# Shaping a minibinder for the antiterminator LoaP

The binding site on LoaP, an antiterminator from Atopobiaceae, poses a mixed chemical problem. Nonpolar patches on a helix and a pair of strands lie among arginines, lysines and glutamates, so a binder must cover hydrocarbon while accommodating charges of both signs. The starting design has 65 residues, forming two helices joined by a loop. All structures and binding changes described here are computed, and none has been checked by experiment.

Target sequence, possibly a single domain: MRMWYVIQVTRGREEAMAELIGRAVPSEMLSECFYPRYETELKVRGTWVRCAKPLFPGYLVVVTDDPVGVSDELRRLPEFARVLTMGEKPVPLAAEEVELIGGFTHPGERVVPMSRAVKQGERVVIVDGPLVGHEGLIREVNRRKSTAYLEVDLCGRKVSTRVGLAVLAEPSAMESRAARLRVRAVAK

Starting binder sequence: GELQRQVARAKDAFMKAQALYEEALEDAEKEDGDQKWDAEEFLEIRRQRDIAMGELVDLRLEALQ

The predicted pose of the binder on its target:
Amino acid sequence: MRMWYVIQVTRGREEAMAELIGRAVPSEMLSECFYPRYETELKVRGTWVRCAKPLFPGYLVVVTDDPVGVSDELRRLPEFARVLTMGEKPVPLAAEEVELIGGFTHPGERVVPMSRAVKQGERVVIVDGPLVGHEGLIREVNRRKSTAYLEVDLCGRKVSTRVGLAVLAEPSAMESRAARLRVRAVAK
Amino acid sequence: GELQRQVARAKDAFMKAQALYEEALEDAEKEDGDQKWDAEEFLEIRRQRDIAMGELVDLRLEALQ
């Protein structure tokens, strides 16, 4: 039965190491090696540029039924990479952690798209995107940076992470309607 | 030998390209008037980093065989 395990790497090396591991470890040993990312947009001298940043800097996910074998293969690599363990045993992600990452991302992309929110009075109401239904994870919103700061569990530890969130200054009629519907649904 | 020297050069090239890309990401978060690079230059920096990464990974895989 294949589970999701976490690999620790050096921050800034996530993409290179995910590619190296995916190509160097025997293909029958793993289904996927990836690092989850979140979408962000940068305004560079008047032009919007899309990019994606690591959701969990310094960490990859590997999907395998042989985490010990993967750990052995990682020792052959020319760079730091280690399967996270509790004691000496690899610890898989809990089902809830897998469902959260899988629900935010798609196989093959593994990028969390931006969510959109509308301000209704003093409330910030998520109207679109992966944060719909996950508002309880949000600890802080930075409107200037279009970022929501979340607290999630990863391998049984609380970690802080970021995802894109646009709080719309001038919502469309559709977005305003969605916000009103969600506020009505939550009320009583 | 020759392969190890190629890997060392590719690693150096990637580390430099990665550092420049990280600088470009920080620059892109500044106000428009303070930004050093425009969007075309930013995208080119990202592309060069991606190329350097791919070359490094290819050479490392060859060295592992």
């Amino acid at each position: 039965m294949r589970m999701w395990y976490v690999i620790q790497v050096t921050r800034g090396r996530e993409e290179a190491m995910a590619e190296l591991i995916g190509r160097a470890v025997p293909s029958e040993m793993l289904s996927e090696c990836f690092y989850p990312r979140y979408e962000t947009e940068l305004k560079v001298r008047g032009t919007w540029v899309r990019c994606a940043k690591p959701l969990f800097p310094g960490y990859l996910v590997v999907v395998t039924d042989d985490p010990v074998g993967v750990s052995d293969e990682l020792r052959r690599l020319p760079e730091f990479a280690r399967v996270l363990t509790m004691g000496e045993k690899p610890v898989p992600l809990a089902a809830e952690e897998v469902e959260l990452i899988g629900g935010f991302t798609h196989p093959g992309e593994r990028v969390v798209p931006m969510s959109r929110a509308v301000k209704q009075g003093e409330r910030v109401v998520i109207v679109d995107g992966p944060l719909v239904g996950h508002e309880g994870l949000i600890r802080e919103v930075n409107r200037r940076k279009s970022t929501a700061y979340l607290e999630v569990d990863l391998c049984g530890r609380k970690v802080s992470t970021r995802v894109g969130l646009a709080v719309l200054a001038e919502p469309s009629a559709m977005e305003s309607r969605a916000a009103r519907l969600r506020v009505r649904a939550v009320a009583k | 030998g020759e392969l190890q020297r190629q890997v060392a050069r590719a690693k150096d090239a990637f580390m430099k390209a990665q550092a420049l890309y990280e600088e470009a990401l920080e620059d892109a978060e500044k106000e428009d008037g303070d930004q050093k690079w425009d969007a075309e230059e930013f995208l080119e920096i990202r592309r060069q980093r991606d190329i350097a990464m791919g070359e490094l990974v290819d050479l490392r895989l060859e060295a592992l065989q």

The binder's second helix runs along the target's Ala16 and Leu20 and reaches its strands at Leu42 and Val49, while the binder's loop meets the target's turn at Arg45. Each round mutates the running best and is judged against it.

## Round 1: Y21W

With Y21W, predicted affinity rises. Tyr21, in the binder's first helix, only grazes target Cys51, and tryptophan finds no steady partner. Binder Phe14 newly rests against target Arg13, so the benefit may be indirect. Y21W is carried forward.

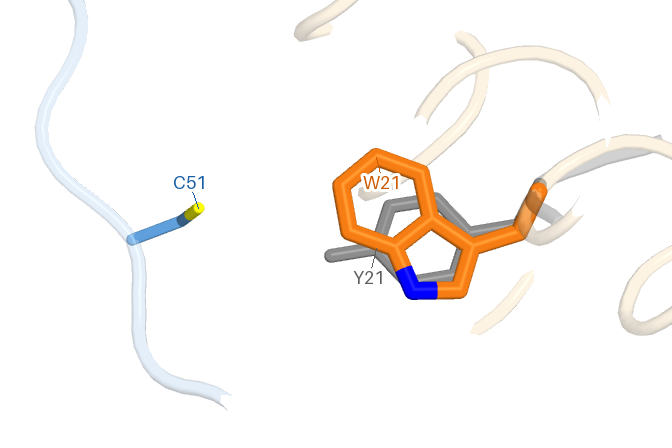
Y21W near target Cys51, with the old side chain gray, the new one orange and target residues blue. Each close-up shows one of several predicted models, with close polar atoms joined by dashes; the text goes by what most predictions agree on, which may be fewer bonds.

## Round 2: E22F

E22F is predicted to destabilize the complex. In the first helix, phenylalanine lies against target Gly12, which glutamate merely brushed, and binder Gln18 gains a hydrogen bond to that glycine's backbone. These added contacts do not explain the decline, and Glu22 stays.

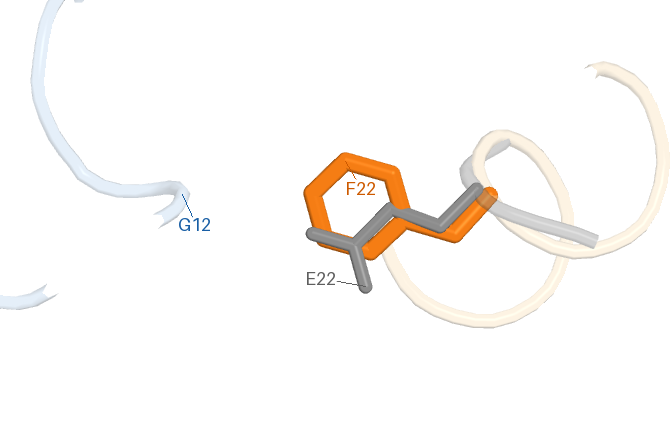
E22F beside target Gly12.

## Round 3: D38W

Predicted affinity falls sharply with D38W. Asp38, in the binder's loop, lies against target Arg45; tryptophan instead meets target Ala178 and Leu181 in a shifted pose. Binder Asp32 and Gln35 each lose an interaction with Arg45, suggesting that the bulky ring disrupts the loop's fit. The mutation is dropped.

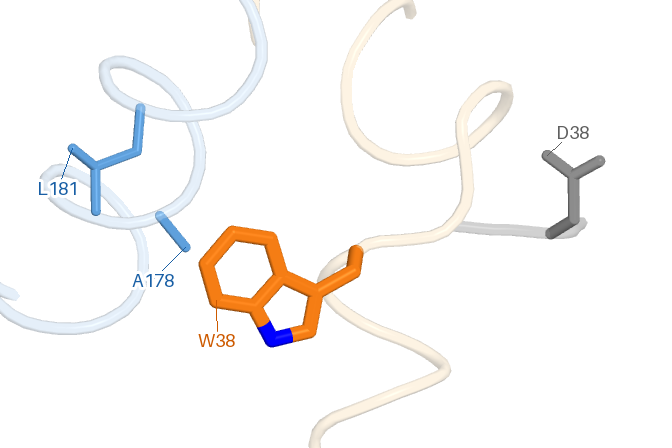
D38W with target Ala178 and Leu181, the old binder overlaid on the new pose.

## Round 4: D38L and L64M

The modelled interface deteriorates with D38L and L64M, and neither is kept. Leucine at 38 still touches target Arg45, but binder Gln35 loses a backbone hydrogen bond there. Near the second helix's end, Leu64 loosely borders five target residues, whereas methionine settles on Leu77, and binder Arg60 leaves target Leu20. Either mutation could be responsible.

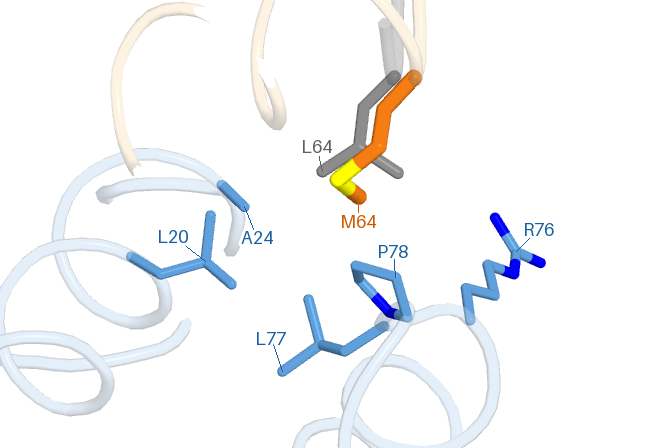
L64M among target Leu20, Ala24, Arg76, Leu77 and Pro78.

## Round 5: Q18K and F42K

Together, Q18K and F42K are expected to reduce affinity greatly, and both are discarded. The variant has no reliable pose from which to read contacts. Previously, binder Gln18 skimmed target Gly12, and Phe42, in the second helix, covered target Leu42 and Val49. Placing a charge on that nonpolar patch is plausibly costly, although Lys18 may contribute.

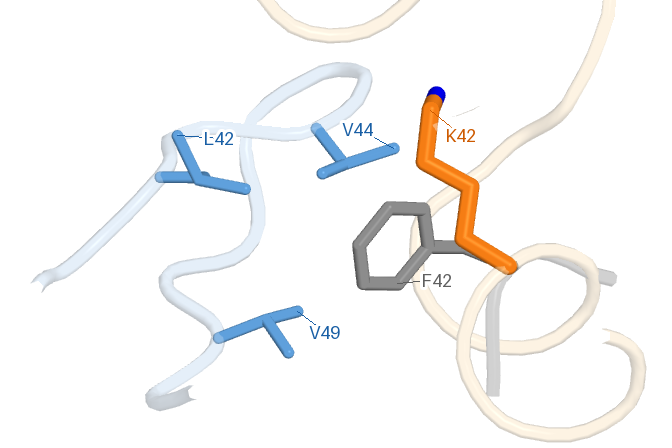
F42K with target Leu42, Val44 and Val49, the variant overlaid on the earlier pose.

## Round 6: Q35V

Q35V reduces predicted binding. Gln35, in the loop, hydrogen-bonds to the backbone of target Lys43 and Arg45 and lies against Val44. Valine keeps packing and a main-chain bond at Arg45, but its side chain cannot hydrogen-bond. Binder Asp32 and Asp38 also stop packing there, and new contacts at target Leu42 and Arg144 apparently fail to compensate. Gln35 stays.

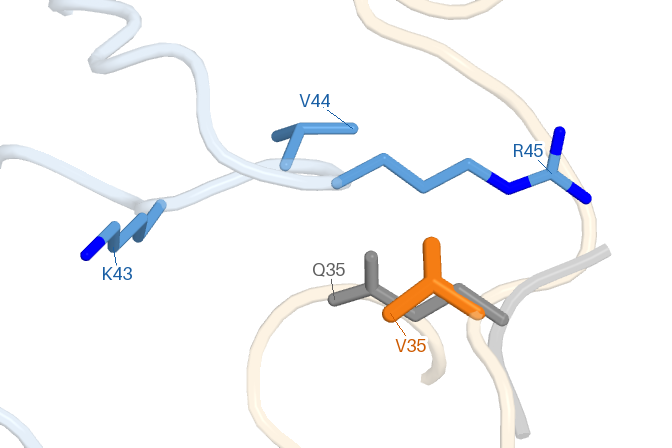
Q35V beside target Lys43, Val44 and Arg45.

## Round 7: D38M

D38M is predicted to destabilize the complex severely and is rejected. Methionine touches target Arg45 just as aspartate does, so the contacts leave the loss unexplained. A long, nonpolar side chain may suit this loop position poorly beside a positive charge.

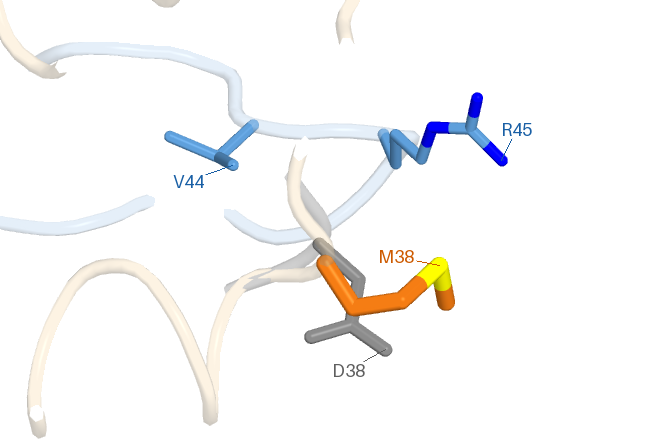
D38M near target Val44 and Arg45.

## Round 8: Q18T and L64E

With Q18T and L64E, predicted affinity drops steeply. Threonine fits against target Gly12 more closely than glutamine, but glutamate abandons Leu64's light contacts. Binder Val57, Arg60 and Leu61 lose packing on target Ala16, Pro78 and Leu20, respectively. A charge beside this nonpolar surface may loosen the helix end, though neither mutation is tested alone. Both are dropped.

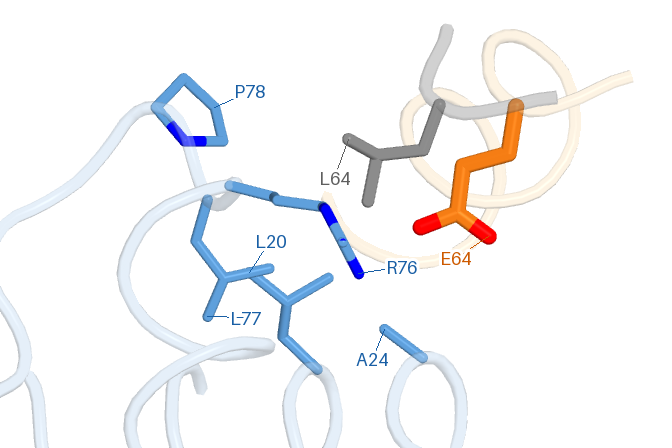
L64E with target Leu20, Ala24, Arg76, Leu77 and Pro78.

## Round 9: F42M and L43M

Predicted binding is improved by F42M and L43M. Both second-helix positions actually touch less: Met42 only brushes target Val44, Val49 and Cys51, and Met43 gives up leucine's contact with Val49. Binder Arg46 loses its hydrogen bond to the backbone of target Arg50, and binder Lys11 approaches the like-charged target Arg13.

However, binder Leu25 now rests on target Cys51 and Lys53, so the flexible methionines may let the first helix settle closer. Both enter the running best, with the credit undivided.

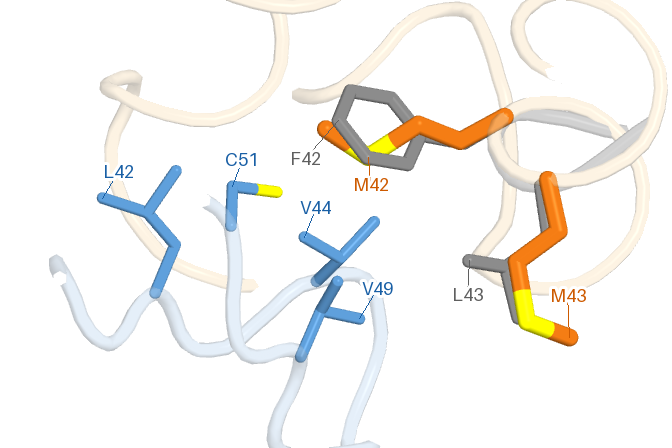
F42M and L43M facing target Leu42, Val44, Val49 and Cys51.

## Round 10: W37L

W37L is expected to reduce affinity. Either side chain at this loop position only skims target Val44 and Arg45, yet binder Asp32 loses its salt bridge and packing with target Lys43, and binder Leu25 leaves target Cys51. Tryptophan may support the loop's shape, and it is retained.

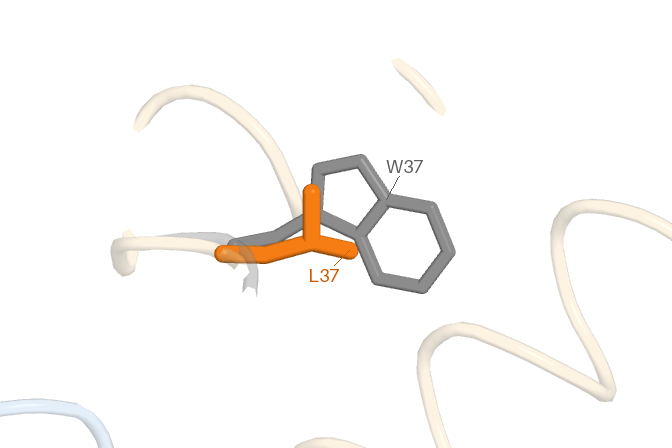
W37L, with no target residue near enough to be drawn.

## Round 11: D38E

Predicted affinity falls with D38E. The longer acid adds a salt bridge to target Arg45, and binder Ala39 reaches target Val44, but binder Asp32 and Leu25 lose packing on target Lys43 and Cys51. Negative charge alone is evidently insufficient; the extra length may disturb neighboring contacts. Asp38 remains.

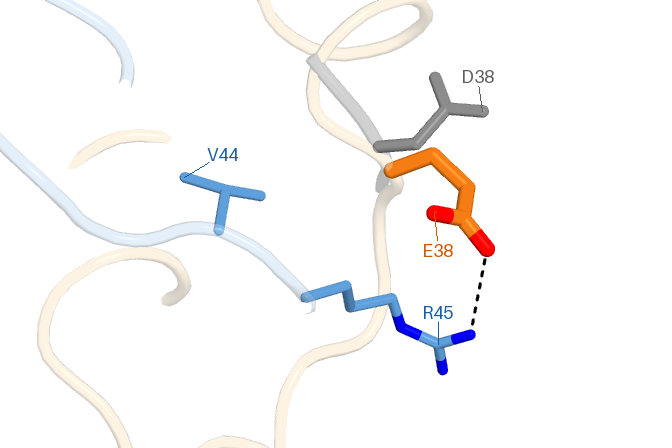
D38E next to target Val44 and Arg45.

## Round 12: L25F

L25F leaves predicted binding essentially unchanged. Phenylalanine extends this first-helix contact from target Cys51 and Lys53 to Thr40 and Leu42, and binder Met43 reaches target Val49. Meanwhile, binder Ala28 leaves target Leu42, and binder Glu29 swaps its salt bridge from target Lys53 to Arg162. Gains and losses appear to cancel, and Leu25 stays.

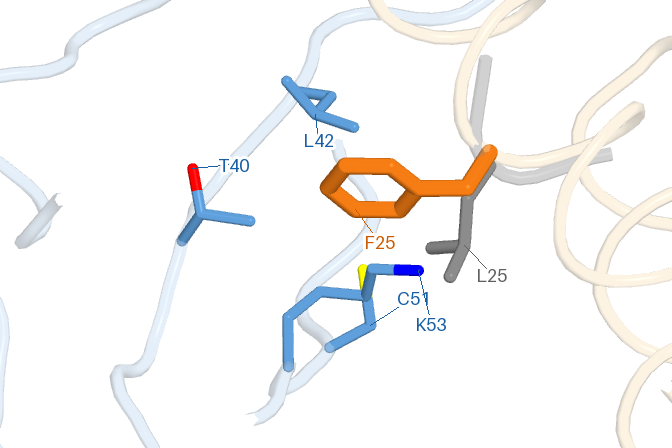
L25F against target Thr40, Leu42, Cys51 and Lys53.

## Round 13: D38T and D58E

Predicted affinity holds about level with D38T and D58E, which are not adopted. Threonine preserves the contact with target Arg45, and Glu58, in the second helix, preserves the salt bridge with target Arg23. Binder Ala28 and Val57 lose packing on target Leu42 and Leu20. A short polar residue seems acceptable at 38, unless Glu58 masks a cost.

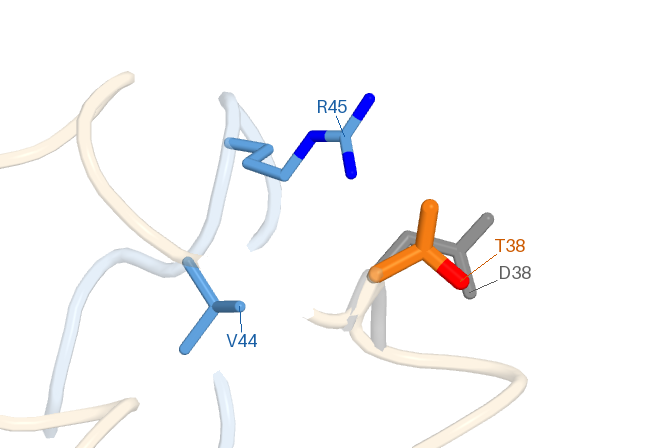
D38T alongside target Val44 and Arg45.

## Round 14: A39I

Under A39I, the modelled interface deteriorates. Alanine, at the start of the second helix, touches target Thr47; isoleucine also reaches Val44 and Val49. Binder Glu29 gains a salt bridge with target Arg162, but binder Leu25 and Ala28 leave target Cys51 and Leu42. The added bulk may lever the first helix away, and Ala39 is kept.

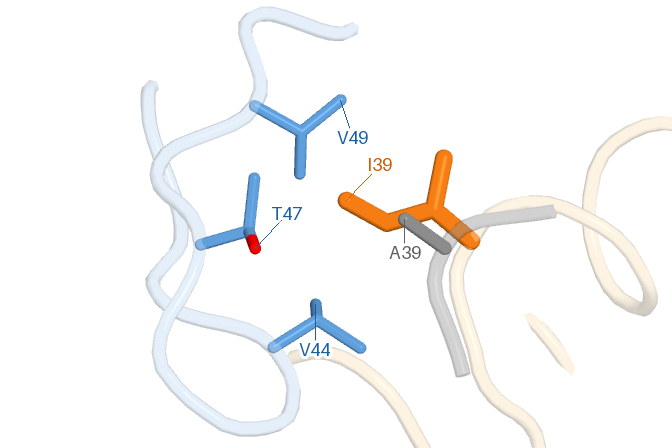
A39I against target Val44, Thr47 and Val49.

## Round 15: D32G and D34G

D32G and D34G are predicted to destabilize the complex and are set aside. Binder Asp32 forms a salt bridge with target Lys43 and hydrogen bonds to the backbone of Arg45 and Gly46; glycine loses them all. Gly34 gains a main-chain bond to Arg45 where aspartate had no steady contact, but binder Gln35 loses its side-chain hydrogen bonds. The missing carboxylate at 32 and a floppier loop are both plausible causes.

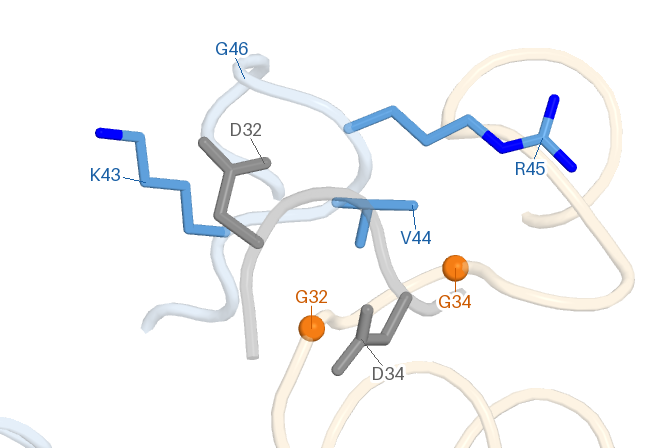
D32G and D34G near target Lys43, Val44, Arg45 and Gly46.

## Round 16: E22M and L64A

Predicted binding is greatly reduced by E22M and L64A, so both are rejected. Neither new side chain holds a steady contact, and binder Val57 and Arg60 lose packing on target Leu20 and Pro78. As in round 8, replacing Leu64 accompanies a looser second helix, though Met22 may share the blame.

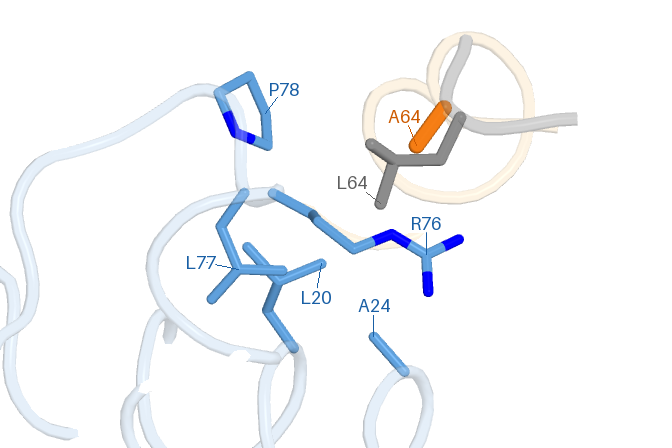
L64A opposite target Leu20, Ala24, Arg76, Leu77 and Pro78.

## Round 17: R60W

R60W is expected to enhance affinity. In the second helix, Arg60 touches target Leu20 and Pro78 and pairs with Glu79, but sits near the positive Arg13. Tryptophan removes that like-charge encounter and spreads across target Ala16, Met17, Leu20, Pro78 and Glu79.

Binder Lys11 takes over the salt bridge with Glu79, and binder Leu64 settles on target Leu77. Broader nonpolar burial probably outweighs the packing lost by binder Phe14 on target Arg13 and binder Val57 on target Leu20. The mutation is kept.

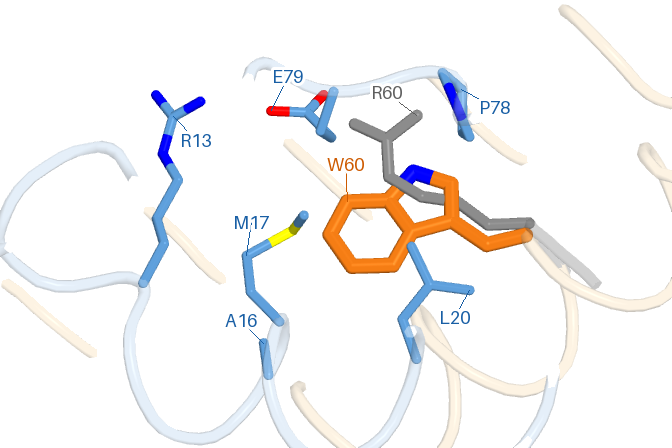
R60W among target Arg13, Ala16, Met17, Leu20, Pro78 and Glu79.

## What the predictions favor

The best design combines Y21W, F42M, L43M and R60W. It has a confidently modelled interface, and its predicted binding is greatly improved over the start.

Final binder sequence: GELQRQVARAKDAFMKAQALWEEALEDAEKEDGDQKWDAEEMMEIRRQRDIAMGELVDLWLEALQ

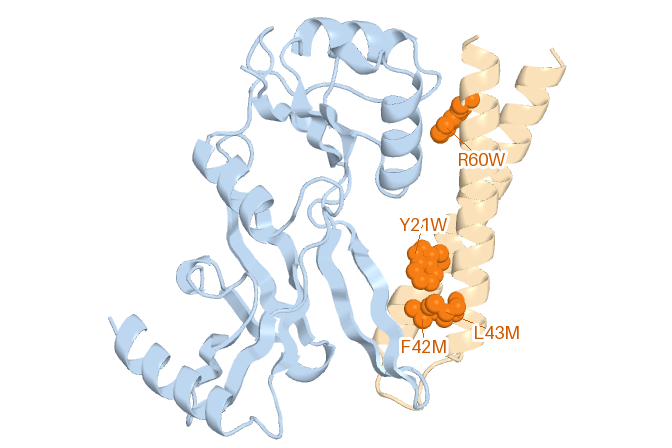
The final complex, with the target pale blue, the binder pale orange and mutated side chains as orange spheres.

On the target's helical patch around Ala16, Leu20 and Pro78, the predictions favor nonpolar cover: tryptophan at binder position 60, flanked by Met53, Val57, Leu61 and Leu64. Every variant replacing Leu64 fares worse, although each carries a second mutation. Around the edges, binder Lys11, Glu29, Arg49 and Asp58 supply complementary charges.

At the target's Lys43–Gly46 turn, the predictions favor polar partners: Asp32 and Gln35 to bond with its backbone, Trp37 as a likely support, and a short polar side chain at 38. By the strands, they favor a small residue at 39, methionines at 42 and 43, and leucine or phenylalanine at 25, with tryptophan at 21 apparently helping indirectly.

The changes to avoid are long or nonpolar side chains at 38, bulk at 39, phenylalanine at 22, paired glycines in the loop and, probably, charges at 42 or 64. An added contact counts for little when it displaces those nearby.